This study concerns a WXG100 family type VII secretion target from Nocardia huaxiensis and an 89-residue minibinder designed against it.

Target sequence: MDLATVGKWNDTHLGSYVELLRARRRSLTEVLKTVKTKSELTGWTGAAGDSGRQRFTTLINSLTSDIAILDEVTRRWGDYPTQLAQIKKDHKDLLEFLSGHGATIDDSGQVAEPAPSNVNVDEIEQQAKAIILLADDIDNNAAATMRIVAEGTLI

Starting binder, the first incumbent: FLLNAMTTALETLEKQVEEVKNGNSSESRIRRLLIIIQFFKQIFIMILEADDDDDDDDDDDDYEEMKELLEKVQELEEEVKEELEKVQQ

A model of the two together, with the target as the first chain:
Amino acid sequence: MDLATVGKWNDTHLGSYVELLRARRRSLTEVLKTVKTKSELTGWTGAAGDSGRQRFTTLINSLTSDIAILDEVTRRWGDYPTQLAQIKKDHKDLLEFLSGHGATIDDSGQVAEPAPSNVNVDEIEQQAKAIILLADDIDNNAAATMRIVAEGTLI
Amino acid sequence: FLLNAMTTALETLEKQVEEVKNGNSSESRIRRLLIIIQFFKQIFIMILEADDDDDDDDDDDDYEEMKELLEKVQELEEEVKEELEKVQQ
């Protein structure tokens, strides 16, 4: 992760992705309600009834787990547009400050030398590194949620 | 951001498809994998359509990489459909 990568981030389309996640969650919730209703209305008797009850219980547990996973992923992705916008603003503000003082910063967050005497290099480099670390954390968190969804048992 | 997320999803799907091709996966597992692949295919299509604005710049590496990822998801979809047909016989 570096400042050049942060500068290229586009947050304008994340809302559509979040709505697809929400729609999927609603669909699974409706399926779970249907499965529970059918399970409650079915008379379970004998050995064949025991096997059928176990299959419904397994399905209900799987759907419940999938919905819980999708809830957490959807909640995280609902926050990402705001988080990306703030990181991009902090990055833009940092670059505008440096440009206004005749200073430059490399992609790794190091101020180019010689730096103007009116620029606190240590403070600026700390701000740049904080931007990079936060961006890396959010990027890895988002990728991890996609791994979880892809490994999930969505119906 | 989205390229990294799409790449991670695709790599995860590829791993699961390989497991289905190499193992004795149930019809239920294969059907679920197909549904997940089709869900991600829909997401990738939507992301690419949203990025298609003002595309006079043909050198956007992320867009071309995302198109390659969509093509790979479509290939995975076909592979899983073949595995499902094998189990149904």
């Amino acid at each position: 992760m570096d400042l050049a990568t942060v500068g290229k981030w586009n947050d304008t389309h994340l809302g559509s992705y979040v709505e697809l996640l929400r729609a999927r969650r609603r669909s699974l919730t409706e399926v779970l309600k249907t499965v529970k209703t059918k399970s409650e209305l079915t008379g379970w008797t004998g050995a064949a009834g025991d096997s059928g009850r176990q299959r419904f219980t397994t399905l209900i547990n799987s759907l419940t787990s999938d919905i819980a996973i999708l809830d957490e992923v959807t909640r995280r992705w609902g926050d990402y547009p705001t988080q990306l916008a703030q990181i991009k603003k902090d990055h833009k503000d940092l670059l505008e400050f440096l440009s206004g003082h005749g200073a430059t910063i490399d992609d790794s967050g190091q101020v180019a030398e010689p730096a103007p005497s009116n620029v606190n290099v240590d403070e600026i480099e700390q701000q740049a590194k904080a931007i990079i670390l936060l961006a890396d954390d959010i990027d890895n968190n988002a990728a991890a949620t996609m791994r979880i969804v892809a490994e999930g048992t969505l119906i | 951001f989205l390229l990294n997320a799409m790449t991670t999803a695709l790599e995860t799907l590829e791993k699961q498809v390989e497991e289905v091709k190499n193992g004795n996966s149930s019809e239920s597992r294969i059907r679920r994998l197909l549904i997940i692949i089709q869900f991600f295919k829909q997401i990738f299509i939507m992301i690419l359509e949203a990025d298609d604005d003002d595309d006079d710049d043909d050198d956007d590496d992320d867009y071309e990489e995302m198109k390659e990822l969509l093509e790979k998801v479509q290939e995975l979809e076909e592979e899983v459909k073949e595995e499902l047909e094998k189990v149904q016989q």

Every structure and binding effect described here was calculated by a model; none was measured in a laboratory.

## Mutant 1: T12->Y

Binder residue T12 sits on helix 1, where it packed on R147, A150 and E151 of the target. The substitution put a large aromatic phenol in place of a small hydroxyl side chain.

The mutant was predicted to bind far more weakly than the incumbent, so T12 was kept. The model gave no reliable placement for the mutant, and its contacts cannot be read. The likely reason is size: tyrosine is much bulkier than threonine, and a site filled by the smaller residue may have had no room for it.

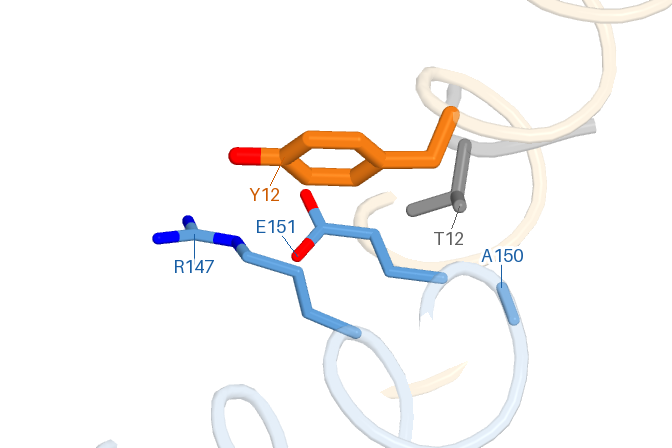
T12->Y on the binder, with target residues R147, A150 and E151; the old side chain is gray, the new one orange and the target blue. In every panel, a dashed line is a polar contact in that particular model; some don't hold up in repeat predictions, and the text doesn't count them.

## Mutant 2: T8->Q + F40->I

T8, on helix 1, packed on target residues A143 and R147. F40, on helix 2, packed on M146, V149 and A150. One substitution lengthened a polar side chain; the other replaced an aromatic ring with a smaller aliphatic group.

By the model, this mutant was less likely to bind than the incumbent, and neither change was carried forward. Q8 kept both of T8's contacts and added an H-bond to R147, while I40 kept V149 and A150 but lost M146. The binder's A9 picked up packing on M146. The smaller nonpolar surface at position 40 may have cost more than the new H-bond returned, though the pair was not separated.

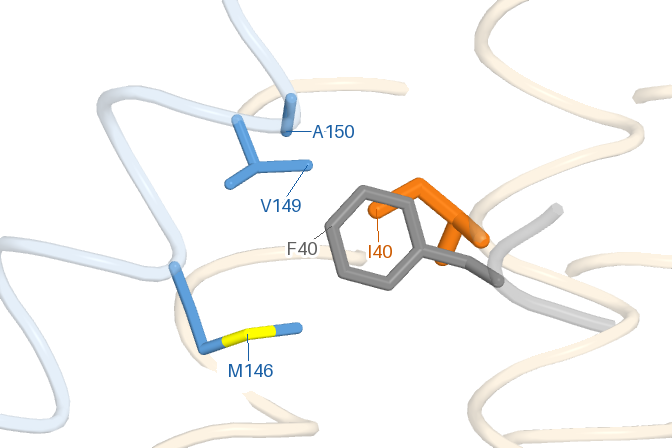
F40->I on the binder, with target residues M146, V149 and A150.

## Mutant 3: R32->L

R32 lies on helix 2 of the binder. In the incumbent it made H-bonds to S62 and T153, including one to the backbone of T153, and also packed on T153. Leucine is of middling size but has neither charge nor H-bonding groups.

Binding was predicted to weaken greatly, and the incumbent stood. No dependable pose came out for the mutant, so there are no new contacts to compare. The simplest inference is that leucine could not replace the polar interactions arginine had made with S62 and T153.

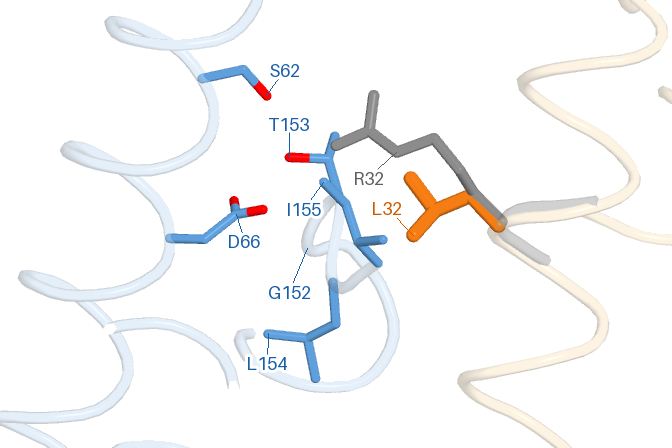
R32->L laid onto the earlier design's pose, with target residues S62, D66, G152, T153, L154 and I155.

## Mutant 4: A5->L + D51->E

A5, on helix 1, packed on the target's W77. D51, on helix 2, came only marginally close to H13. The first substitution enlarged a small nonpolar residue; the second lengthened an acidic side chain without changing its charge.

The model expected weaker binding than the incumbent's, and both residues reverted. L5 packed on A142 and M146 instead of W77, and E51 made only slight contact with N10, H13 and Y17. Elsewhere, F39 gained L70 and V73, and I47 gained Y17, but F1 lost L14, W77 and I138. The larger side chain at position 5 may have disturbed the neighboring F1 site, although the paired change leaves this open.

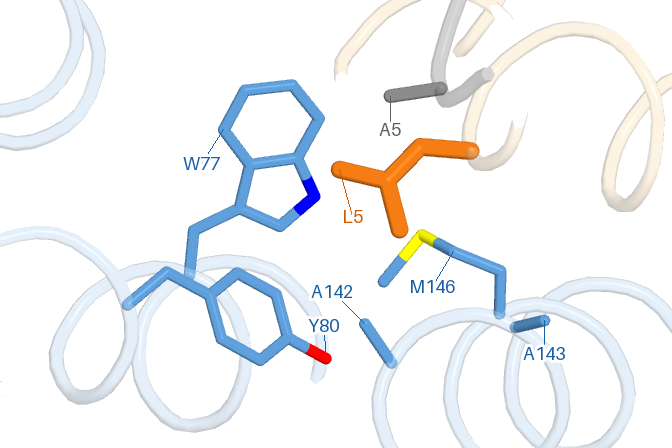
A5->L on the binder, with target residues W77, Y80, A142, A143 and M146.

## Mutant 5: T8->V + I35->M

This mutant returned to T8, still packed on A143 and R147, and paired it with I35 on helix 2, which packed on I155. Valine is close to threonine in size but lacks the hydroxyl; methionine is longer and more flexible than isoleucine.

Predicted binding was about the same as the incumbent's, so the incumbent was retained. V8 held both of the old contacts. M35 made only light contact with R24 and I155, while the binder's M6 gained packing on M146. The similar size of threonine and valine probably explains why the contacts at position 8 survived.

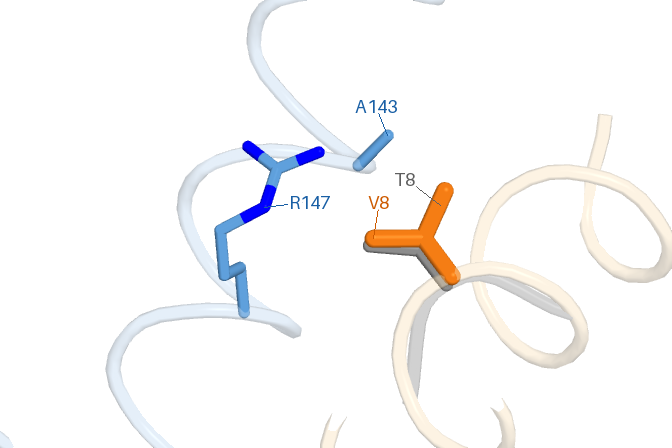
T8->V on the binder, with target residues A143 and R147.

## Mutant 6: F1->D

F1, in the loop before helix 1, had the broadest set of contacts in the binder. It packed on W9, L14, W77, Y80, L84, I138, D139 and A142 of the target. The substitution replaced its aromatic ring with a short, negatively charged side chain.

The mutant was far less likely to bind than the incumbent, by the model, and F1 stayed. No trustworthy pose was obtained. The chemistry suggests a reason: aspartate is a poor match for a mostly nonpolar, aromatic pocket, and its charge would be unwelcome near the target's own D139.

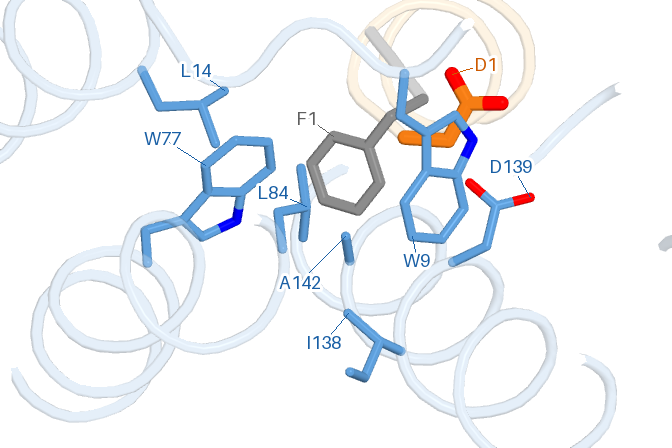
F1->D laid onto the earlier design's pose, with target residues W9, L14, W77, L84, I138, D139 and A142.

## Mutant 7: T8->V + T12->M

Both substitutions fell on helix 1. T8 packed on A143 and R147, and T12 on R147, A150 and E151. Each new side chain gave up a hydroxyl, and methionine also added length.

The pair was predicted to weaken binding relative to the incumbent, and neither was adopted. Yet V8 and M12 kept all the target contacts of the residues they replaced. M6 gained Y17 and M146, Q16 gained packing on E151, and I35 lost I155. The contacts do not account for the result. Because V8 had also appeared in a mutant that matched the incumbent, M12 draws some suspicion, but it was never tested alone.

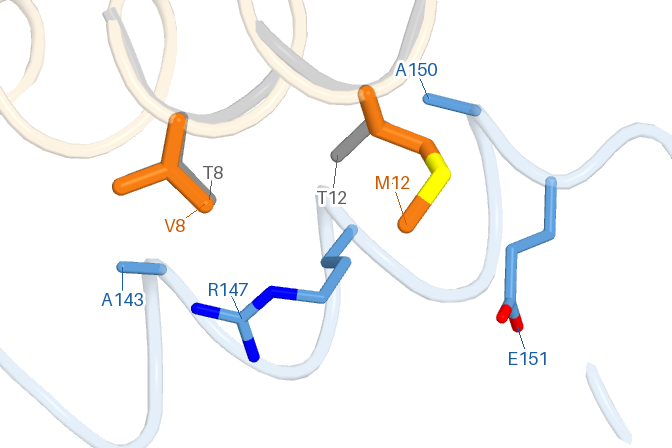
T8->V and T12->M on the binder, with target residues A143, R147, A150 and E151.

## Mutant 8: T12->A + F40->A

Here two contact residues were cut back to alanine, one on each helix. T12 packed on R147, A150 and E151; F40 packed on M146, V149 and A150.

A large loss of binding was predicted, and the incumbent kept both original residues. The mutant had no reliable pose from which to read contacts. Alanine offers much less surface than phenylalanine and somewhat less than threonine, so lost packing is a reasonable inference. How the loss divided between the two positions is unknown.

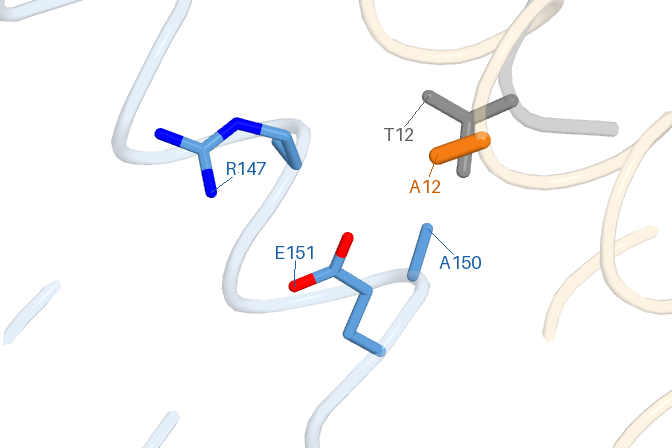
T12->A on the binder, with target residues R147, A150 and E151.

## Mutant 9: F39->L + F40->Y

These neighbors lie on helix 2. F39 packed on L21 and R24, and F40 on M146, V149 and A150. Leucine removed an aromatic ring; tyrosine kept one and added a hydroxyl.

The model rated the mutant a weaker binder than the incumbent, and the two phenylalanines remained. Y40 preserved all three packing contacts and gained an H-bond to the backbone of M146. L39, however, made only faint contact with L20, R24, V149 and L154. A9 gained M146. Loss of aromatic surface at position 39 may have outweighed the gain at 40, but the two effects were not isolated.

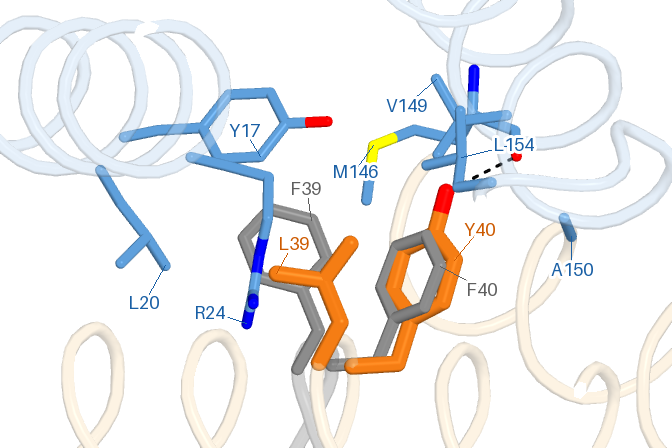
F39->L and F40->Y on the binder, with target residues Y17, L20, R24, M146, V149, A150 and L154.

## Mutant 10: Q16->R + M46->F

Q16, on helix 1, made an H-bond to the backbone of A150. M46, on helix 2, packed on S16, Y17 and L20. The substitutions introduced a positive charge at one site and an aromatic ring at the other.

This mutant was predicted to bind far more strongly than the incumbent and replaced it, so R16 and F46 were both carried forward. R16 made H-bonds to the backbone of A150 and E151 and packed on E151; F46 packed on L20. L2 exchanged L14 for Y17, M6 gained M146, and I36 gained I155, while I35 lost I155 and F39 lost R24. Arginine's positive charge suits the acidic E151, which may have helped, but the benefit cannot be assigned to either substitution alone.

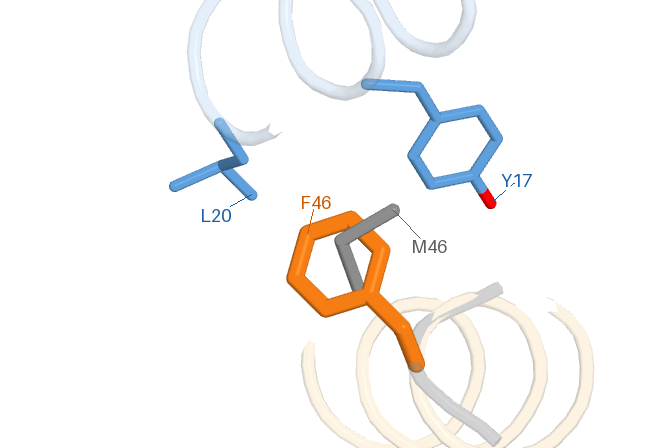
M46->F, with the old binder laid onto the new pose and target residues Y17 and L20.

## Mutant 11: I35->F

In the new incumbent, I35 on helix 2 made only slight contact with S65, D66 and I155. The substitution exchanged its aliphatic side chain for a larger, flat aromatic one.

Predicted binding was weaker, and I35 was kept. F35 packed on D66, while I36 lost I155 and D54 lost H13. The bulk of the ring may have been poorly accommodated here, at the expense of neighboring contacts.

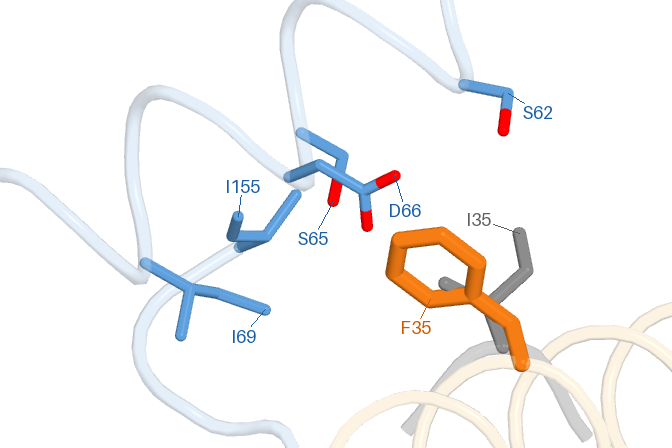
I35->F on the binder, with target residues S62, S65, D66, I69 and I155.

## Mutant 12: I43->T

I43, on helix 2, packed on L21 in the incumbent. Threonine is smaller and brings a hydroxyl to a position previously occupied by a purely nonpolar side chain.

The change was predicted to strengthen binding, and T43 joined R16 and F46 in a new incumbent. T43 packed on Y17 and formed an H-bond with it. L2 gained L14, R32 gained I155 and I35 gained S65; against this, A50 lost its packing on Y17, D51 its H-bond to Y17, and D54 its contact with H13. As the only substitution, T43 can be credited with the predicted gain, probably because its hydroxyl suits the polar group of Y17.

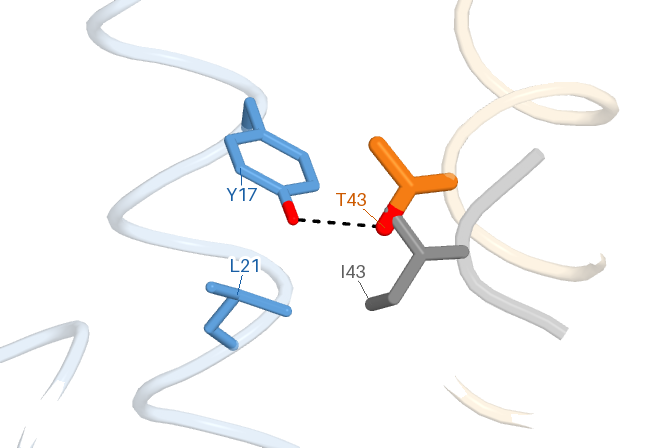
I43->T on the binder, with target residues Y17 and L21.

## Mutant 13: L3->V + I35->F

L3, on helix 1, had no steady target contact. I35 now packed on S62 and S65. The mutant shortened the first side chain and again placed a phenylalanine at the second.

It was far less likely to bind than the incumbent, by the model, and was set aside. V3 still made no steady contact, whereas F35 packed on L28, D66, I69 and L70. A5 gained A142, A9 gained R147, and F39 exchanged I69 for L21. R16 lost its H-bond to the backbone of E151, and I36 lost I155. More packing at position 35 therefore did not bring stronger predicted binding; the contacts do not show how much L3->V contributed.

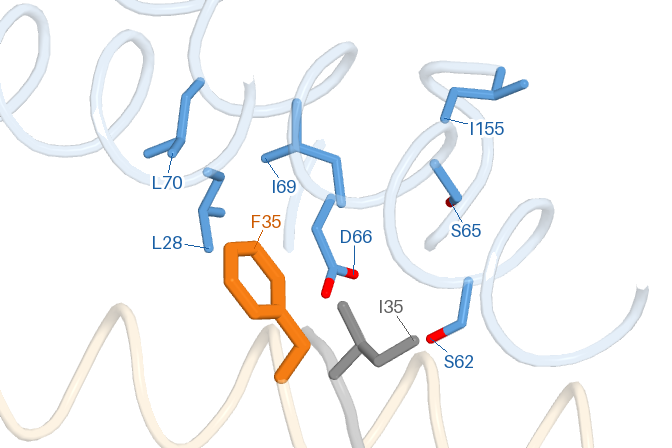
I35->F on the binder, with target residues L28, S62, S65, D66, I69, L70 and I155.

## Mutant 14: R32->Q + I35->F

R32 packed on I155 in the incumbent, and I35 on S62 and S65. Glutamine kept H-bonding ability at position 32 but removed the charge, while phenylalanine once more replaced isoleucine.

The outcome was a predicted weakening, and neither residue was retained. Q32 made H-bonds to S65 and to the backbone of G152. F35 packed on L28, D66, I69 and L70. A9 gained R147, I36 exchanged I155 for I69, F39 exchanged I69 for L21, and F40 lost V149. The new H-bonds evidently did not compensate in the model, perhaps because the bulky ring again displaced nearby packing.

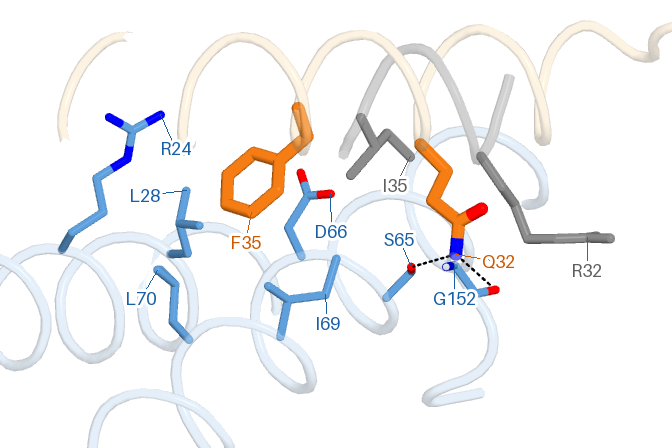
R32->Q and I35->F on the binder, with target residues R24, L28, S65, D66, I69, L70 and G152.

## Mutant 15: R32->L + I35->V

The same two positions were changed differently. R32 packed on I155 and I35 on S62 and S65; leucine removed the arginine's charge, and valine trimmed the isoleucine slightly.

Binding was predicted to fall sharply, leaving the incumbent in place. No usable pose was available for either new side chain. Loss of arginine's charge and polarity is a plausible cause, since R32->L alone had also been strongly unfavorable in the earlier background, but the share due to I35->V is unknown.

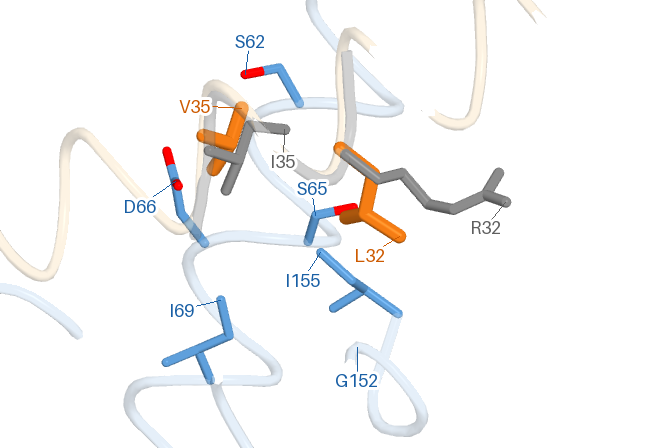
R32->L and I35->V laid onto the earlier design's pose, with target residues S62, S65, D66, I69, G152 and I155.

## The best design

The best design overall was the incumbent established by I43->T. It differs from the start by Q16->R, M46->F and I43->T, and is predicted to bind far more strongly.

Final binder: FLLNAMTTALETLEKRVEEVKNGNSSESRIRRLLIIIQFFKQTFIFILEADDDDDDDDDDDDYEEMKELLEKVQELEEEVKEELEKVQQ

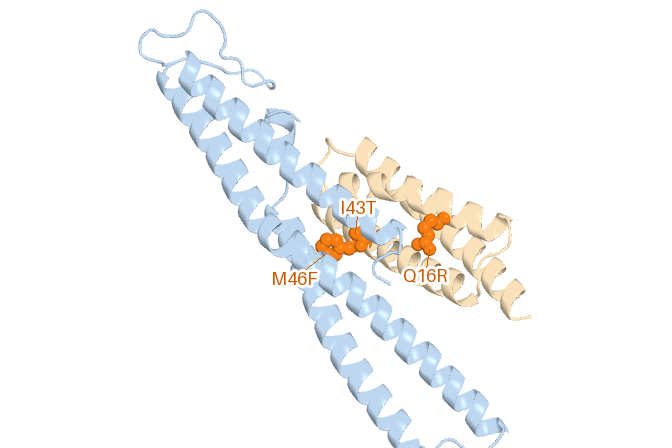
The whole final complex, with the target pale blue, the binder pale orange and the side chains that differ from the start shown as orange spheres.

## What this target wants from a binder

The predictions favor an aromatic anchor at binder position 1, where F1 fills a pocket lined by W9, L14, W77, Y80, L84, I138 and A142. A negative charge there should be avoided. Nearby, small A5 fits against W77; a larger residue looks risky, though it was tested only in a pair.

Along helix 1, threonine is favored at position 12: tyrosine alone was strongly unfavorable, and methionine and alanine appeared only in losing pairs. Position 8 seems to tolerate valine. Arginine at position 16 can reach the backbone of A150 and E151 and suits the latter's acidity.

On helix 2, F39 and F40 supply nonpolar surface to I69, L70, M146, V149 and A150, and no replacement tried in either place was favored. F46 covers H13, S16, Y17 and L20; its benefit came jointly with R16. T43 has the clearest support, as a small hydroxyl side chain beside Y17.

Arginine should stay at position 32, where leucine was strongly unfavorable on its own. At position 35, isoleucine is preferred to phenylalanine, even when the ring gains contacts; methionine was roughly neutral in a pair. The broader lesson is that added contacts or H-bonds did not by themselves forecast stronger predicted binding: side chains also had to suit their site in size, charge and polarity.